Interviewer: The target is a PAS domain-containing protein from Rhodospirillales.

Target sequence: MSERPIPGLEWNWASPETEGVANAEQLASFIEDDRLRRLFAYWREKRQGRPMPSRTDIDPTEIPWALAQIFLVDYAPESGFRYRLAGTEVSSIFGHSNLKGMTLEDILGPEKAAVVAGRWMPLVEQRLLLCMKGMVYLPADRTPIGERLMLPLADAADGPVTGLLGMTVCEWHKGEVAEEVKLSRVKTLSVRMIA

Starting minibinder: MSDDDDDLLEDVLAWLIQLYEDSEDDDPEAAEAALEEFEAAADDPEALKKFFEKLIRVPLSAKKRIADILRRRPDIRKVFLEFVRER

Here is the predicted structure of the unmutated complex.
């Protein structure tokens, strides 16, 4: 009798230690993709002196270059995470035409949903930005190596995090990919540390 | 209109509508005023682009109507896509 790992959770399972950075410039220097840097700069601009912007501060006509690859999840304590919106590339990766209203459990099943929710909860509880590099989706016949940026949103200036705005970019590699490239490398930044 | 234009239009419109979909849009006077402003700008590309700068603050019911017009009117849609690509 032994417990078997669930296939496809290993890339989430062995995540390297998460490191908190000291300022926005350190987070930006970790981000390699220009589109993610642009989204980070956009989110910073929308803060307007608050710890983070609200959902309704996001103007899709200002970021057309991002829309196919971004997603927005709502968070509430009673209901957990629920997709409000996902770009067409995001929805397609999960095999849906539309993610609106779906929970992580609806998309991933209960075990994978718990892993993902566990990784997202610190962003809510500690008001963190996150950039992750490594294997950004579950592999299939190709391995998706890239970056994910996740940015908190709040309805009220001194209120709790009520949403996460994310963007994932990746390349799909055929064949063998080195294990160190697939390992998650994660940096976080507290909204309190942004000037 | 190219396939890339169709994809961009639908991405922008989906986000424009769905970001606000659970919000109450309970100001019919503001919605009607926004639609009147939009209609008054319809033949002037510069006026249209100035209106589009404020589009996220337009009540949801008016946003939905404007989205329908953008889908049906190639002349106005062209100005909208120019505005979006210039941002």

Designer: Every structure and outcome here is computed, and no binding has been measured.

Interviewer: Is predicted binding impaired by L8D, W15F, Q18I and A40D in the binder?

Designer: Yes, severely, and no reliable pose emerges. In the starting template, Leu8 rests on target Pro64, Trp15 fills a hydrophobic patch around target Leu67 and Ile70, and Gln18 meets target Leu85. Ala40 has no stable contact. Putting a charge against proline may hurt, but the changes can't be separated.

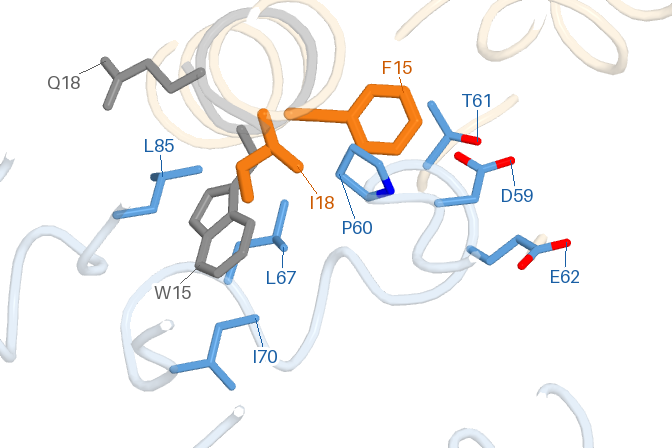
W15F and Q18I overlaid on the earlier pose near target Leu67, Ile70 and Leu85, with old side chains gray, new ones orange and target residues blue. Only one of the repeated predictions is pictured each time, with dashes for its possible hydrogen bonds; the discussion ignores those that don't recur across predictions.

Interviewer: Is modelled binding gained or reduced with Q18W and L19Y?

Designer: Reduced. On the first helix, Trp18 gives up target Arg84 and Leu85 and reaches Asn98. Tyr19 trades target Ile58 for Leu72 and Arg84, while binder Trp15 loses that same leucine. The added rings may crowd their neighbor.

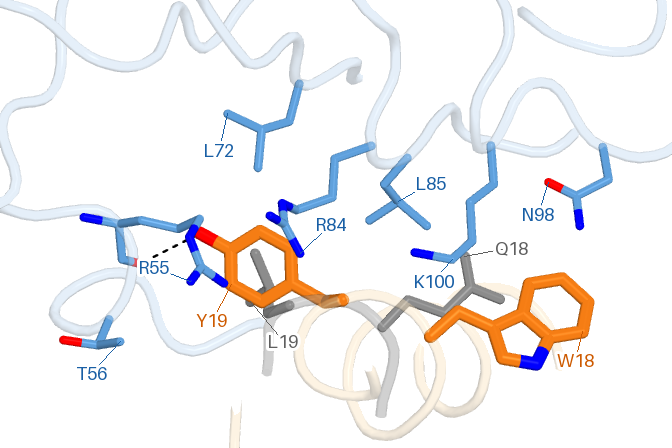
Q18W and L19Y near target Arg55, Leu72, Arg84 and Asn98.

Interviewer: Is binding predicted to be lower or higher after L19D and R87N?

Designer: Neither; essentially the same. Asp19 forms salt bridges with target Arg55 and Arg84 but drops the packing on Ile58. At the binder's tail, Asn87 loses the salt bridge to target Glu62 while hydrogen-bonding to Arg38 and Thr61. Gains and losses may cancel.

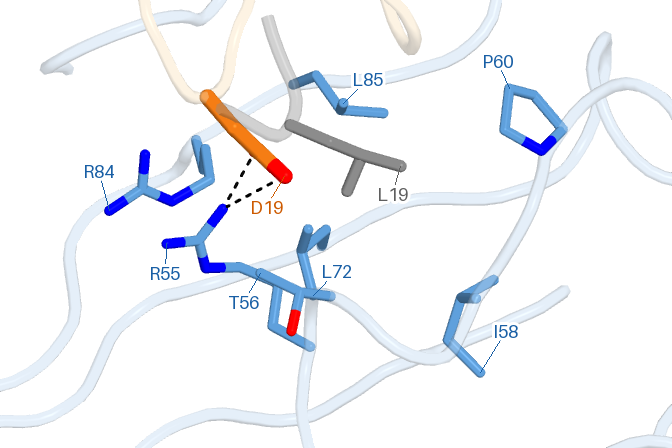
L19D near target Arg55, Ile58 and Arg84.

Interviewer: Do L8Q, E21S, D22G and R87L impair predicted binding?

Designer: Yes, heavily, leaving no trustworthy pose. Binder Glu21, Asp22 and Arg87 pair with target Lys100, Arg84 and Glu62 respectively, and their replacements are uncharged. Losing those salt bridges together, along with the leucine against target Pro64, is plausibly too much.

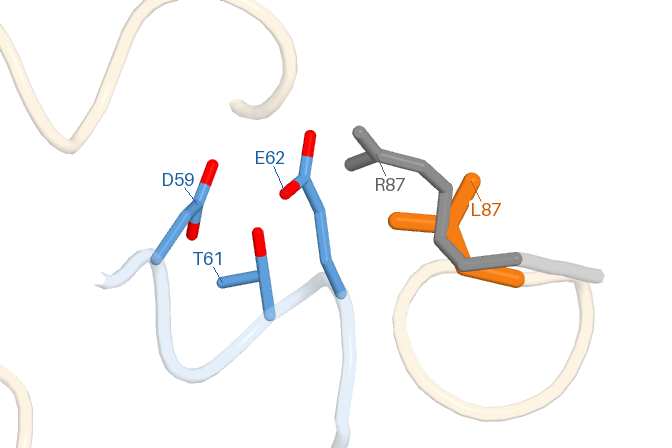
R87L near target Thr61 and Glu62.

Interviewer: Is computed binding gained or reduced with L8M, L19I, Y20F and R87T?

Designer: Neither; it's about unchanged, so the template stays. Met8 still covers target Pro64, and Phe20 still covers target Thr56. Ile19 adds contacts with target Thr56 and Arg84, while Thr87 merely rests against Glu62. The hydrophobic swaps seem to preserve the fit.

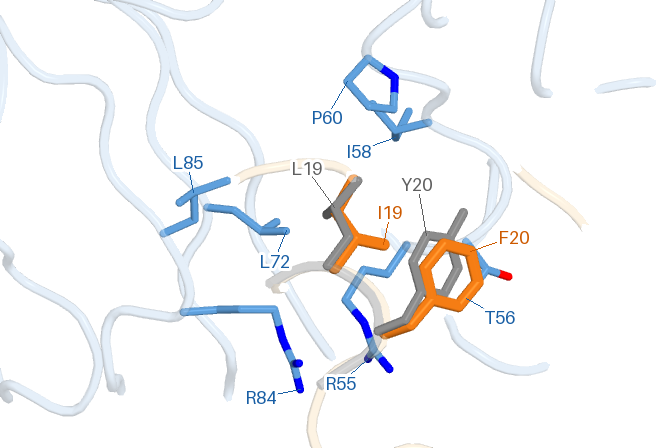
L19I and Y20F near target Arg55, Thr56 and Ile58.

Interviewer: Is predicted binding lower or higher after Q18L and Y20F?

Designer: Higher, and this mutant becomes the template. Leu18 keeps the backbone hydrogen bond to target Arg84 and the packing on Leu85 and Lys100, and Phe20 stays on target Thr56. Shedding polar groups may make these surfaces easier to bury, but the unchanged partners don't explain the gain.

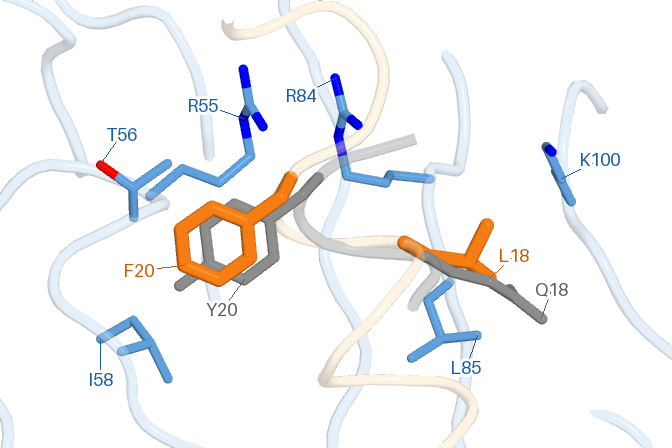
Q18L and Y20F near target Thr56, Arg84, Leu85 and Lys100.

Interviewer: Is modelled binding impaired by A14R and L19H?

Designer: Yes, impaired. Ala14 only grazes target Leu85, whereas Arg14 hydrogen-bonds to the backbone of target Ala86. His19 adds hydrogen bonds too, but leaves target Ile58, and binder Trp15 loses target Leu72 and Leu165. The new polar contacts apparently don't repay the lost packing.

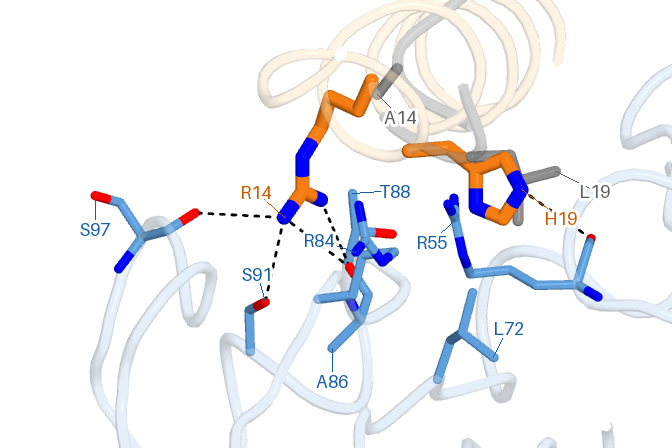
A14R and L19H near target Arg55, Arg84 and Ala86.

Interviewer: Do the predictions show binding gained or reduced with L18Y and F83L?

Designer: Reduced. Tyr18 keeps the leucine's partners. On the last helix, however, Leu83 no longer holds target Thr61 as the phenylalanine does, and binder Arg87 stops packing there too. A looser grip on that threonine is one possible cause.

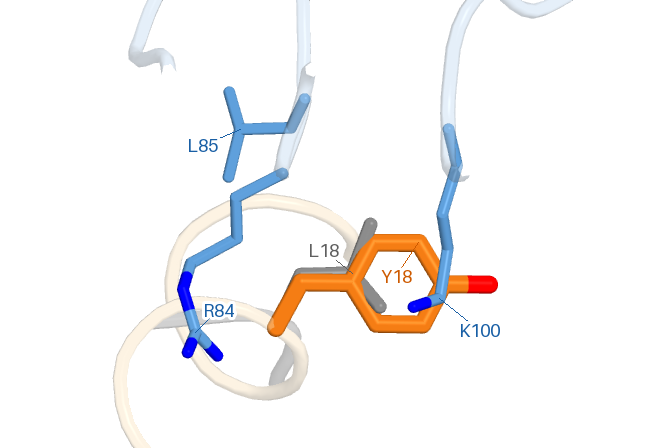
L18Y near target Arg84, Leu85 and Lys100.

Interviewer: Is expected binding lower or higher after L19Y and E21A?

Designer: Lower. Tyr19 again reaches target Leu72, and binder Trp15 loses target Leu165. In the loop, Ala21 forfeits the salt bridge to target Lys100 and the backbone bond to Arg84. Binder Asp22 pairs with that arginine instead, seemingly without making up the difference.

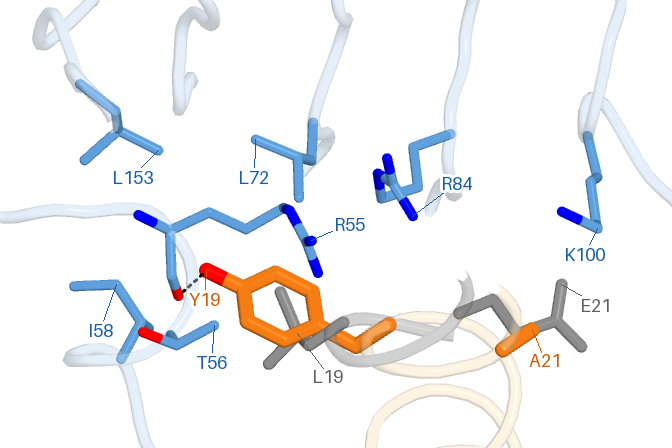
L19Y and E21A near target Leu72, Arg84 and Lys100.

Interviewer: Is predicted binding impaired by L19N and V84G?

Designer: Yes, it weakens. Asn19 adds hydrogen bonds to target Arg55 but lets go of Ile58. Gly84, with no side chain, hardly reaches target Thr61 and Pro64, which the valine covers. Glycine also tends to destabilize helices, so both packing and shape may suffer.

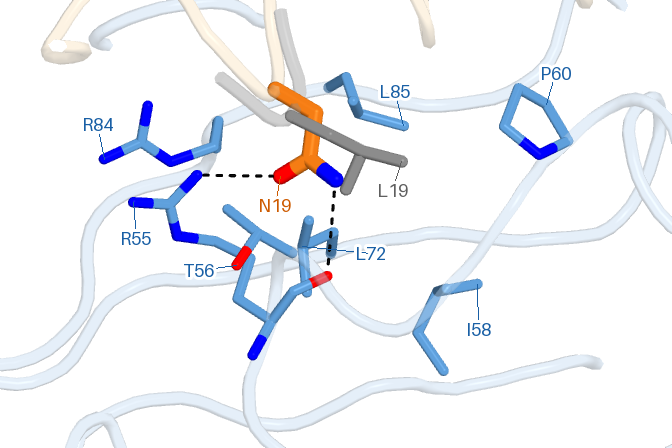
L19N near target Arg55 and Ile58.

Interviewer: Is modelled binding gained or reduced with V12T, L18A, I56F and V84L?

Designer: Gained, and all of these enter the template. On the third helix, Ile56 touches only target Asp59, whereas Phe56 lies along the target from Thr56 to Pro60. Leu84 keeps target Thr61 and Pro64. Thr12 and Ala18 shed contacts but retain target Leu67 and Leu85 respectively, and binder Asp11 gains hydrogen bonds to target Thr88. The ring's broad coverage is an appealing explanation, though no mutant isolates it.

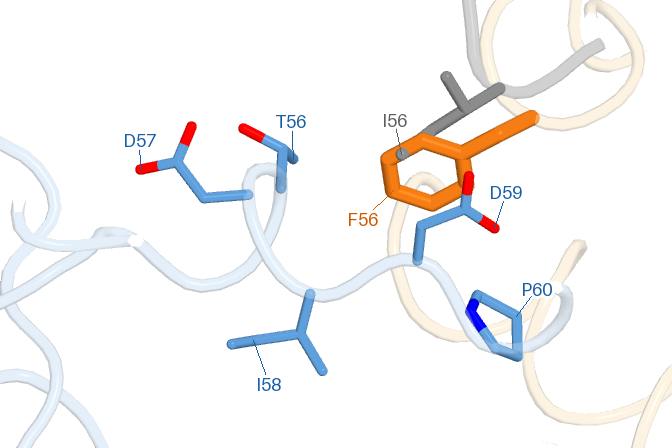
I56F beside target Thr56 through Pro60.

Interviewer: Is computed binding lower or higher after F20L and L84F?

Designer: Neither; much the same, and the template stands. Leu20 still meets target Thr56, and Phe84 still meets target Thr61 and Pro64. Both sites appear to allow some variation in hydrophobic shape.

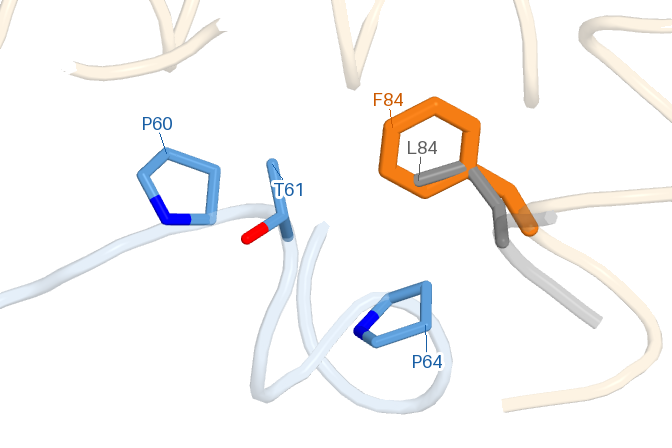
L84F near target Pro60, Thr61 and Pro64.

Interviewer: Do L16K and R87A impair modelled binding?

Designer: Yes, greatly. Leu16 packs against target Pro60 and Thr61, which Lys16 only brushes. Ala87 loses target Glu62 and the hydrogen bond to Thr61's backbone. Since binder position 87 tolerates asparagine and threonine in earlier mutants, I suspect the charge at 16, without proof.

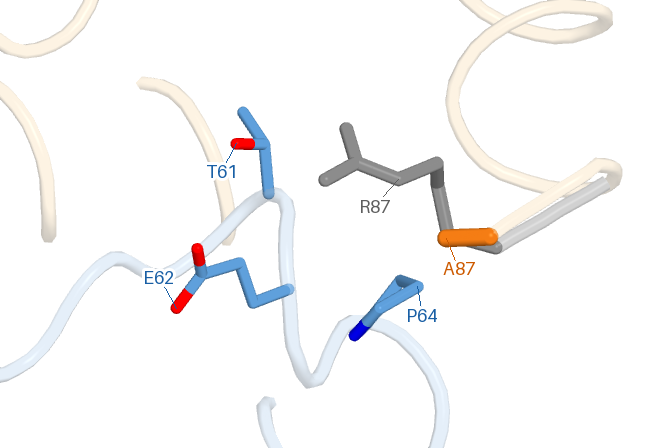
R87A near target Thr61, Glu62 and Pro64.

Interviewer: Is predicted binding gained or reduced with L84R and R87Y?

Designer: Sharply reduced. Arg84 on the binder keeps target Pro64 but loses Thr61, and Tyr87 leaves the arginine's site for target Tyr42. Both positions thus abandon target Thr61, which probably unseats the binder's tail.

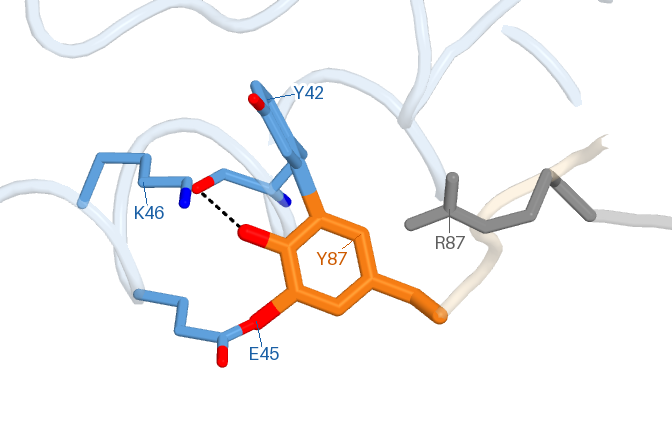
R87Y near target Tyr42, Glu45 and Lys46, with the old binder overlaid on the new pose.

Interviewer: Is expected binding lower or higher after W15F and L19V?

Designer: Higher, making this the template. Phe15 gives up target Phe71 and Leu72, gains Ile58, and keeps Pro60, Leu67, Ile70 and Leu85. Val19 retains the backbone bond to target Arg55 and trades Pro60 for Thr56. The smaller pair may seat the helix more snugly. W15F also appears in the first mutant, so its value may depend on the accompanying changes.

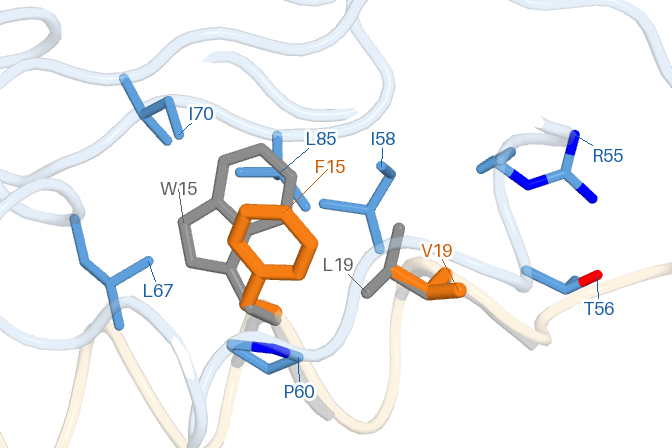
W15F and L19V near target Arg55, Ile58, Leu67 and Ile70.

Interviewer: Is predicted binding impaired by T12D, S23A, F56Y and L84A?

Designer: Yes, drastically, with no dependable pose. Asp12 brings charge to a position facing target Leu67, and Ala23 lacks the hydroxyl that could bond to target Arg55. Tyr56 adds a hydroxyl to a closely packed ring, and Ala84 offers target Pro64 less surface. Any of these could contribute.

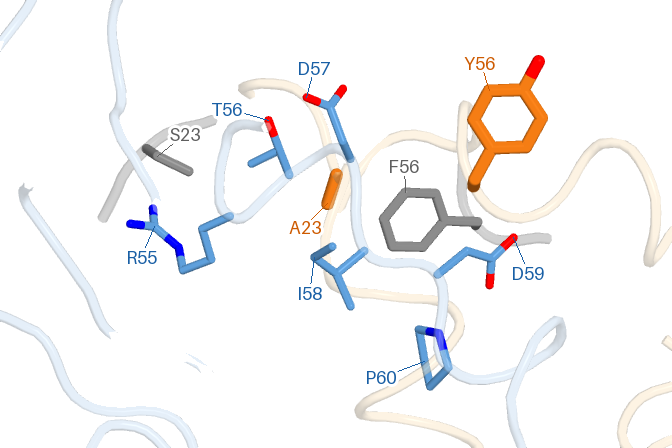
F56Y and S23A overlaid on the earlier pose near target Arg55 through Pro60.

Interviewer: Is computed binding gained or reduced with F15I and L84Y?

Designer: Greatly reduced. Ile15 loses target Ile58, and although Tyr84 keeps the leucine's partners, binder Leu16 slips off target Thr61. Isoleucine may underfill the patch, or the tyrosine hydroxyl may be awkward to bury. These modest contact losses don't fully explain so large a drop.

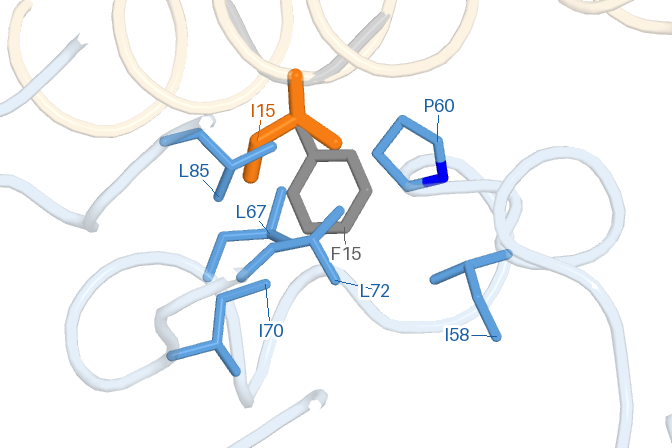
F15I near target Ile58, Pro60, Leu67 and Ile70.

Interviewer: Is modelled binding lower or higher after D11Q, F56L, L84W and R87E?

Designer: Far lower. Gln11 loses the hydrogen bonds to target Thr88, and Leu56 touches only target Asp59. Trp84 adds a bond to target Thr61's backbone, but Glu87 disengages, perhaps repelled by target Glu62. Several anchors seem to give way together.

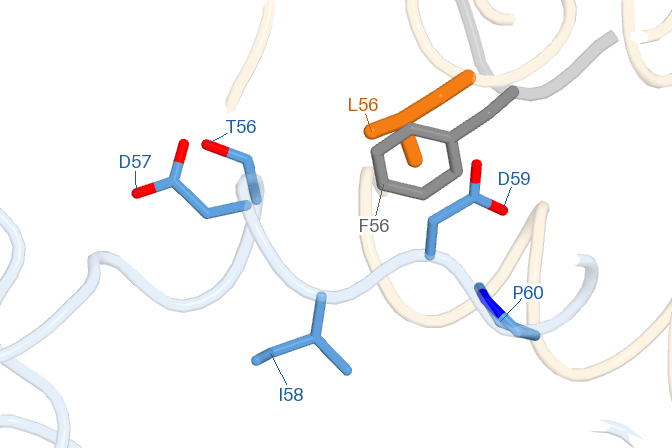
F56L beside target Thr56 through Pro60.

Interviewer: Which design comes out best, and what does this target want?

Designer: The template from the W15F and L19V mutant, which has a confident modelled interface and is predicted to bind far better than the start. Overall it carries V12T, W15F, Q18A, L19V, Y20F, I56F and V84L.

Its sequence: MSDDDDDLLEDTLAFLIAVFEDSEDDDPEAAEAALEEFEAAADDPEALKKFFEKLFRVPLSAKKRIADILRRRPDIRKVFLEFLRER

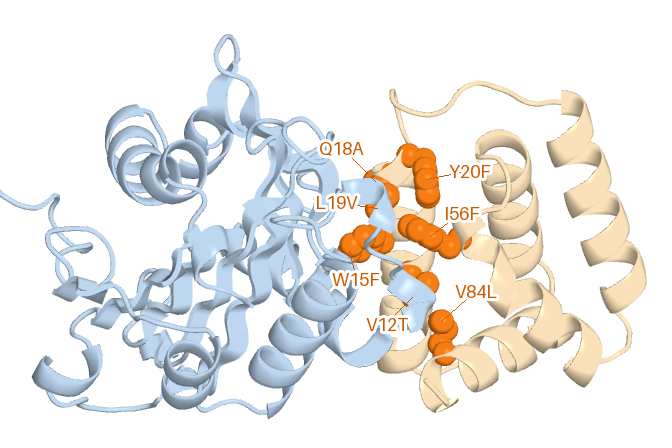
The final complex, with the target pale blue, the binder pale orange and the side chains that differ from the start as orange spheres.

Designer: The predictions favor a hydrophobic face on the binder's first helix: an aromatic at 15 against target Ile58, Leu67 and Ile70, leucine at 16 against Pro60, and a nonpolar residue at 8 against Pro64. Compact side chains suit 18 and 19, whose backbones bond to target Arg84 and Arg55, with a hydrophobe at 20 on target Thr56. Other helices contribute phenylalanine at 56, along target Thr56 to Pro60, and leucine or phenylalanine at 84, on Thr61 and Pro64.

Around that core, the favored design keeps Asp11 for target Thr88, Glu21 for Lys100 and Ser23 for Arg55, plus a polar residue at 87 that holds target Thr61 or Glu62. As most changes come in groups, the cautions are tentative: avoid rings at binder positions 18 and 19, charges at 8, 12, 16 and 84, tiny residues or polar rings at 84, and trading hydrophobic packing for extra hydrogen bonds.